The target is the GrdX protein from Bacillota.

Target sequence: MKELIVTNNPLVNEKFNAVMDVEYREVDFLGILEVMRDRIHSGHKLLTHPLSSSLKPNETPYKSAILSAKSFGSVDFESLSIIESSIESTKKFQRDKKTPNWSPNCLEDFQVIDSSVIEQAVDMKKHM

Starting minibinder: SSIERTARAFFRIIGEMIEKIDAEDLKSTLEDLKKEFEKAVEESGSRDFKELVKLAREILRKLQ

Here is the predicted structure of the unmutated complex.
Amino acid sequence: MKELIVTNNPLVNEKFNAVMDVEYREVDFLGILEVMRDRIHSGHKLLTHPLSSSLKPNETPYKSAILSAKSFGSVDFESLSIIESSIESTKKFQRDKKTPNWSPNCLEDFQVIDSSVIEQAVDMKKHM
Amino acid sequence: SSIERTARAFFRIIGEMIEKIDAEDLKSTLEDLKKEFEKAVEESGSRDFKELVKLAREILRKLQ
């Protein structure tokens, strides 16, 4: 059963669509965290932390996470706590600092960095 | 290699942050990080891209 990637990153959608189930949404950083929260409320568990990259939510526009393939029939409160904290932190960073006007090449580099977090997580699961 | 692409992505992002951030002390810290990154690449060669990514992540985390 394929684990679910929730992402607004087009590079992650391109690279992983053939090997994972990918929910790709063209929304901003806060928007994709809210999509992850909806999946958690549907009973999926977070398998990666949504704020694990070293980039601030007001700097990078891209975020991906891996969620469990199956719904567990109830809300996983650890996952819910993590996603709610991540949403609150994102709102604070975005309120406090404006996102710079990044070049197109820099936006692609942000996509690469976000994708690398998913690649590492997928590689670790293959070896387990 | 994917890890090399990631390291180069960090390097380019740090350079653009230096240009676009308006705080003097943060800009100085990012310039030092960029110099440490360049020095590590020169001394390590391409085989140490994992360590360069780790360095970039750690220093960027500390700037928050």

All structures and effects on binding described here are computational predictions, not measurements.

Round 1 makes the binder mutations F10->Y/I13->N/E16->Y, all in helix 1. F10 rests on target I113, I13 lies against target C106, D109, F110 and I113, and E16 touches target W102 and C106 while hydrogen-bonding to S103. The computed call: far worse. The variant has no reliable bound pose. Putting polar asparagine on a largely hydrophobic patch is a plausible cause, but the three effects cannot be separated.

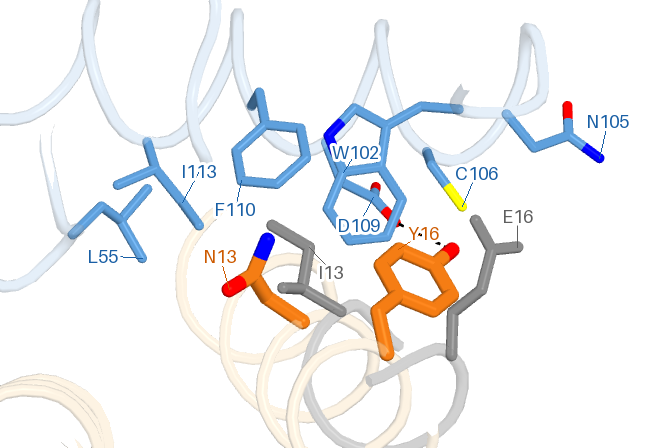
E16->Y and I13->N near target W102, C106, F110 and I113, with old side chains gray, new ones orange and target residues blue. The close-ups each come from a single predicted structure, whose polar contacts are dashed; the text follows the consensus of the predictions, so the two can differ.

Round 2 tries F10->P/R12->E/K20->V. F10 touches target I113, R12 forms a salt bridge with target D109, and K20 lies on target P100 and W102 and hydrogen-bonds to the N101 backbone. This variant is predicted to lose much of its affinity. It cannot be placed on the target with confidence. Proline may break the helix, glutamate may repel D109, and valine cannot supply lysine's hydrogen bond.

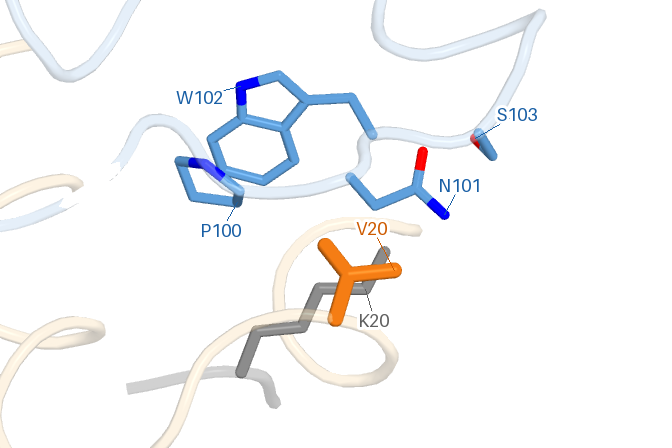
K20->V beside target P100, N101 and W102.

Round 3 makes E16->M, replacing the glutamate that hydrogen-bonds to both the backbone and side chain of target S103. The binder ends up with worse predicted binding. Methionine still touches target W102 and C106, but both bonds vanish, as does the one from binder K20 to target N101. Packing alone seems insufficient here.

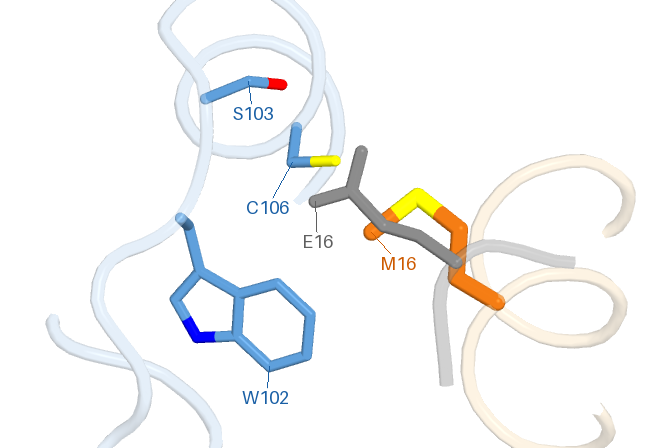
E16->M beside target W102, S103 and C106.

Round 4 makes L52->F in helix 3, where the leucine has no lasting contact with the target. Predicted binding verdict: improved. Phenylalanine makes none either, and binder Q64 loses its hydrogen bond to target S54, so the contacts do not explain the gain. The larger ring may alter packing within the binder. F52 is carried forward.

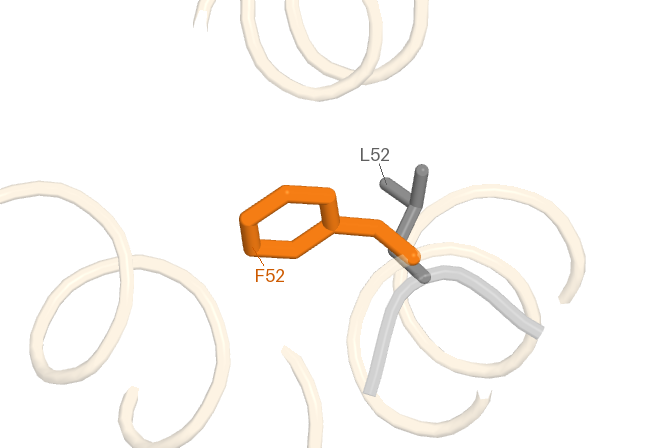
L52->F, with no target residue close enough to draw.

Round 5 adds F10->Y/M17->R/R47->E. F10 and M17 rest on target I113 and W102 respectively, while R47, in helix 3, has no steady partner on the target. Introduced together, these mutations are a large setback for modelled binding. No dependable pose emerges. A charge in place of methionine may suit the W102 surface poorly, though that mutation is not tested alone.

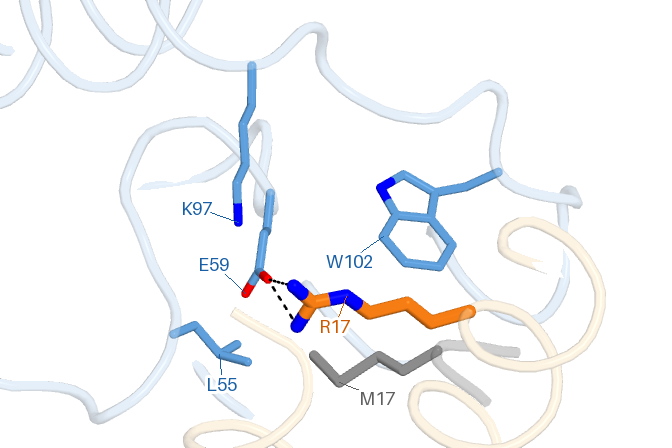
M17->R among target L55, E59, K97 and W102.

Round 6 makes R12->W, replacing the arginine paired with target D109. The computed call: about the same as the best design so far. Tryptophan lies against D109 without a salt bridge, suggesting that the charge pair is dispensable or that the broad ring compensates. R12 stays.

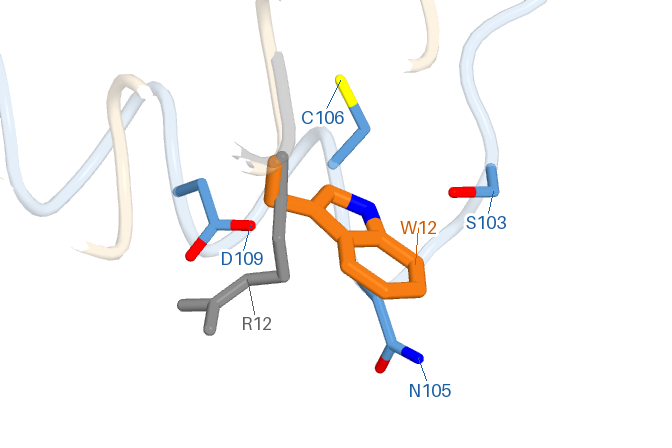
R12->W near target N105, C106 and D109.

Round 7 makes R5->Y in helix 1, where arginine touches target V112 and sits near the like charge of target K15. The variant is expected to roughly keep its affinity. Tyrosine preserves the V112 contact and removes the charge, while binder I13 loses touch with target I113. Any relief from repulsion appears small or offset, and R5 stays.

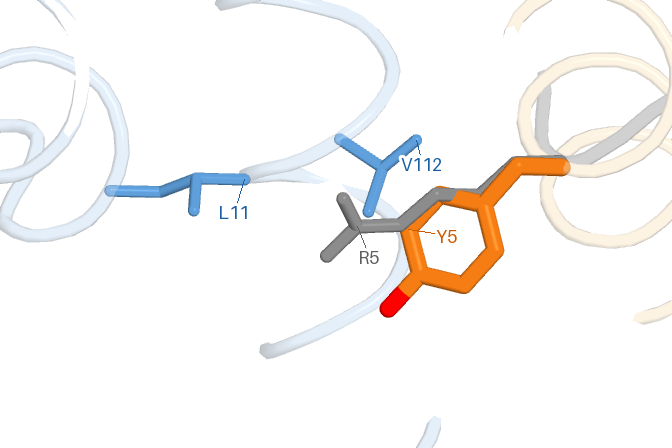
R5->Y beside target L11 and V112.

Round 8 makes K20->Q. In the best design so far, this lysine touches target N101 and hydrogen-bonds to its backbone. With glutamine, the binder ends up binding worse in the prediction. Q20 bonds to target K97 instead, binder E16 loses both bonds to target S103, and binder M17 leaves target W102. Lysine probably helps hold this end of helix 1 on the target loop, and new bonds to target S54 elsewhere do not make up the loss.

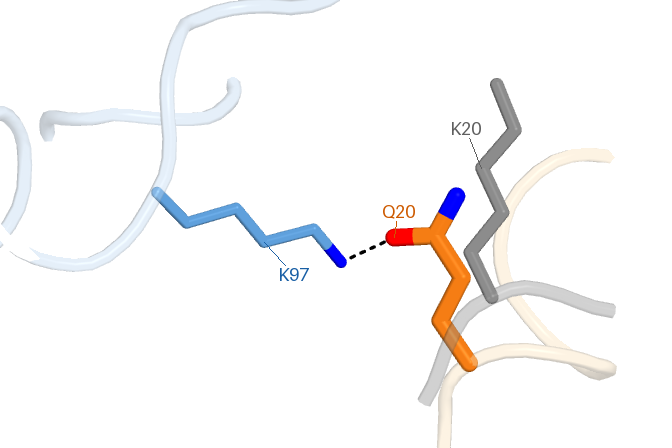
K20->Q and target K97, with the old binder laid onto the new pose.

Round 9 makes F10->Y alone, at the ring that rests on target I113. Computed binding verdict: improved. Tyrosine keeps that contact, while binder R12 gains target N105 and binder M17 gains target E59, although contacts with target C106 and S116 are lost. The hydroxyl has no evident bonding partner, so a subtle reseating of the helix may be responsible. Y10 is carried forward, and suspicion in rounds 1 and 5 shifts toward the accompanying mutations.

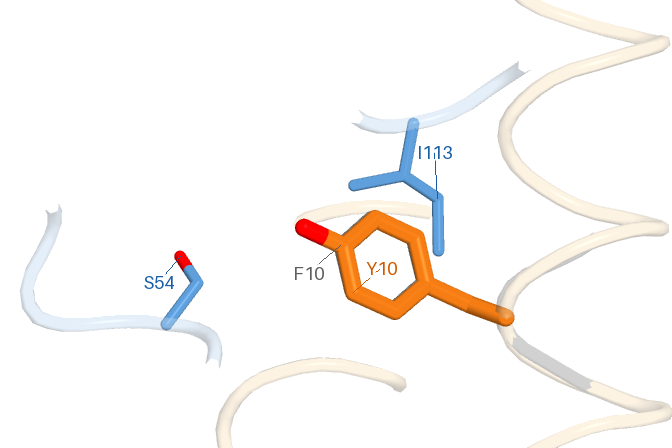
F10->Y near target S54 and I113.

Round 10 isolates R47->E, reversing a charge that has no steady contact with the target. In this binder, the mutation is a predicted setback. Glutamate also stays off the target, yet binder E16 loses its packing against target W102 and a bond to S103. The effect is presumably indirect.

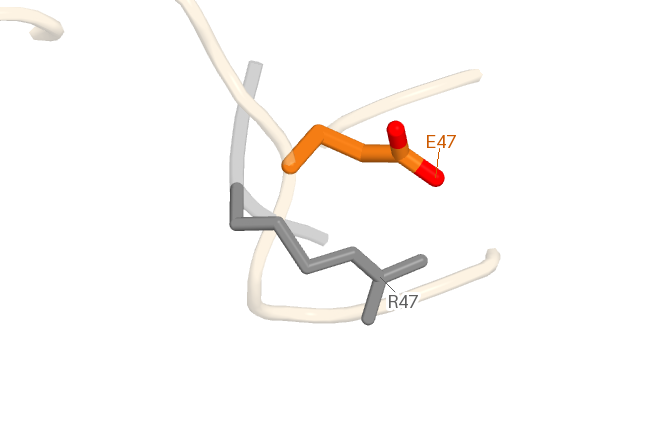
R47->E, with no target residue in drawing range.

Round 11 combines R8->K/R47->E/F52->L, at three positions without lasting target contacts. The predicted call: worse. The replacements make none either, but binder Q64 loses its hydrogen bonds to target S54 and E59. The result agrees with rounds 4 and 10 and leaves the role of K8, in helix 1, unknown.

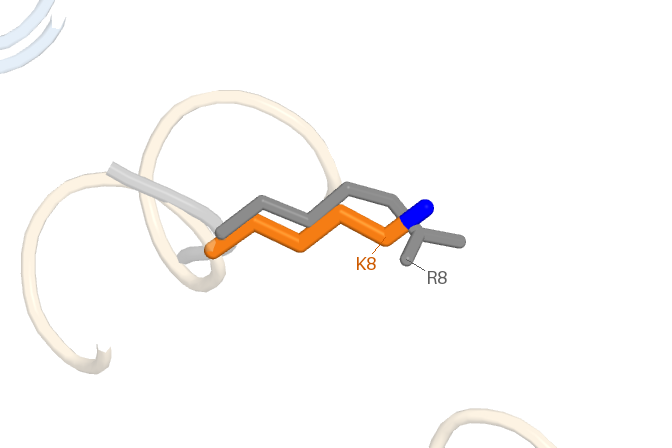
R8->K, with no target residue near enough to show.

Round 12 makes Q64->N at the binder's C terminus, where glutamine touches target K56 and E59 and hydrogen-bonds to E59 and the S54 backbone. The variant loses predicted affinity. Asparagine retains both bonds and the K56 contact but no longer packs against E59, so the shorter reach may be the cost.

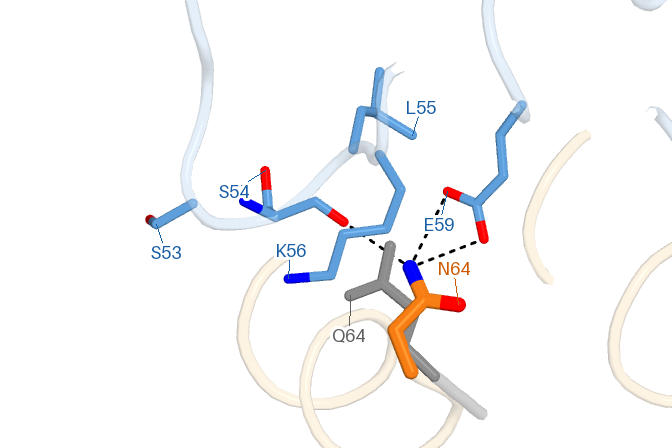
Q64->N beside target S54, K56 and E59.

Round 13 makes F52->L alone, removing a ring that does not steadily touch the target. The binder ends up with far worse computed binding. Leucine likewise stays clear, but binder Q64 loses its bonds to target S54 and E59, and binder K20 leaves target P100. In this background, phenylalanine may support the interface through the binder's fold.

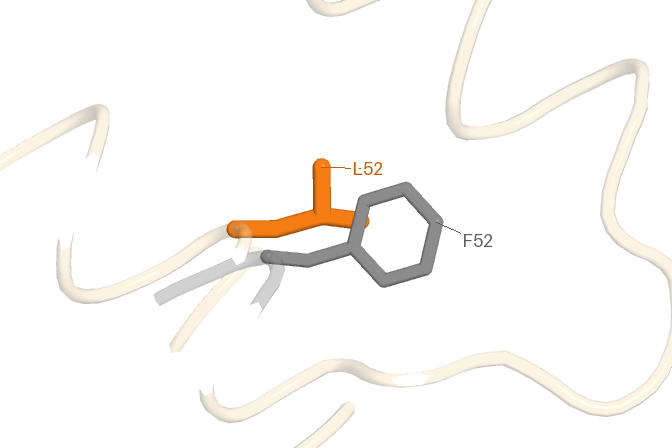
F52->L, with no target residue close enough to appear.

Round 14 combines K34->L/R47->E/F52->L. Neither K34, in helix 2, nor the two helix 3 residues has a steady target contact. Modelled binding verdict: improved. The new side chains also stay off the target, but the pose shifts. Binder D22 gains a salt bridge with target K97, and binder T29 packs against and hydrogen-bonds to target E59, while binder Q64 loses its bond to target S54.

Since the other two mutations each hurt alone, L34 may repack the helices in a way that changes what positions 47 and 52 need. It is never tested alone, however, so the credit belongs to the combination. All three are carried forward.

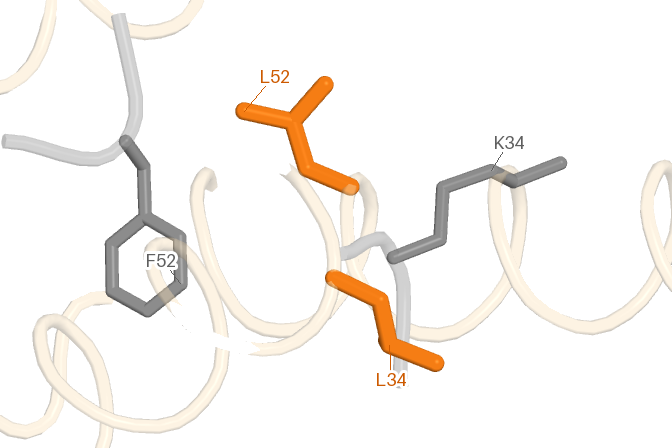
K34->L and F52->L, with the old binder laid onto the new pose and no target residue in range.

Round 15 makes R5->A, trimming the side chain that lies on target V112. Introduced into this binder, the mutation is about neutral for predicted binding. Alanine only grazes V112, which suggests, as tyrosine does, that this position contributes little. R5 is retained.

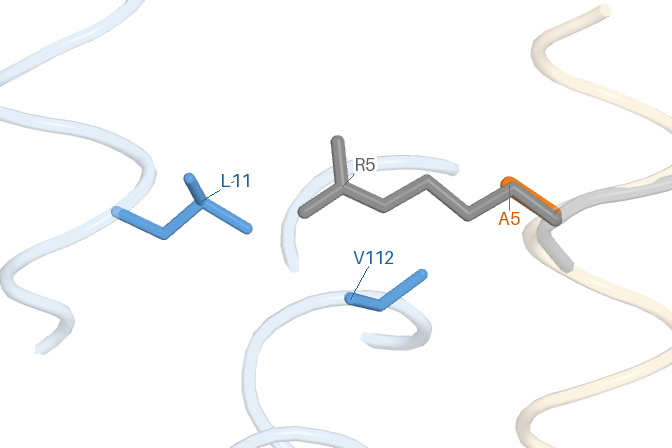
R5->A near target L11 and V112.

Round 16 makes M17->N/I21->F/E36->I. M17 rests on target W102, I21 in the following loop brushes target E59, P100 and W102, and E36 in helix 2 hydrogen-bonds to target S54. The computed call: far worse. N17 still touches W102 and F21 presses on E59 and W102, but I36 loses the target. The pose shifts, and binder E16 gives up target W102 and its bond to the S103 backbone. Added polarity at 17, bulk at 21 and the missing bond at 36 could each contribute.

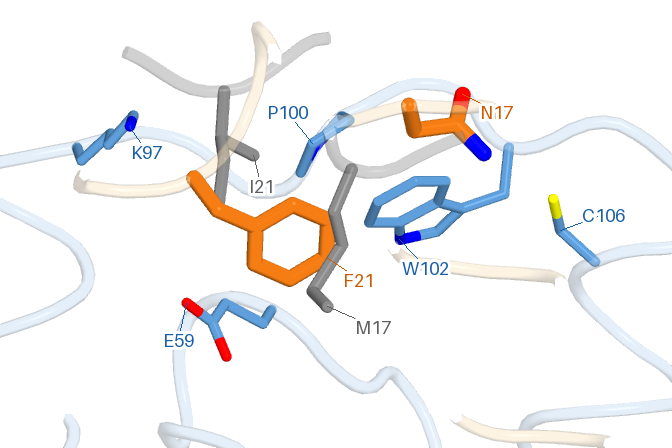
I21->F and M17->N near target E59, P100 and W102.

The best design overall comes from round 14. It differs from the start by F10->Y/K34->L/R47->E and is predicted to bind far better, with a confidently modelled interface.

Final sequence: SSIERTARAYFRIIGEMIEKIDAEDLKSTLEDLLKEFEKAVEESGSEDFKELVKLAREILRKLQ

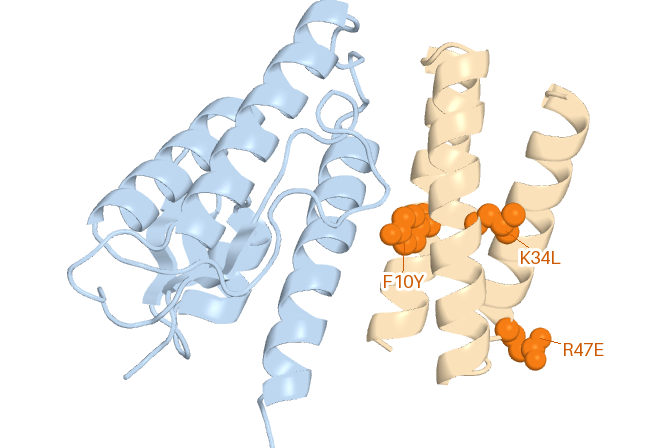
The final complex, with the target pale blue, the binder pale orange and side chains that differ from the start as orange spheres.

The predictions favor a binder whose first helix lays A9, Y10 and I13 on the largely hydrophobic target surface of C106, F110, V112 and I113, with tyrosine preferred to phenylalanine at 10. The target loop from P100 to S103 calls for both packing and hydrogen bonds, supplied by binder E16, M17 and K20. Binder D22, D25 and D32 add salt bridges to target K97 and K56, binder T29 and E36 bond to target E59 and S54, and binder L33 rests on target S54 and L55, though none of these six is tested singly.

Binder positions 5 and 12 tolerate the substitutions tried there alone, while 34, 47 and 52 appear to act indirectly and are best judged together. The predictions disfavor methionine at 16, glutamine at 20 and, in the earlier pose, asparagine at 64. On the weaker evidence of combined mutations, they also argue against proline in helix 1 and polar or charged side chains at 13 and 17.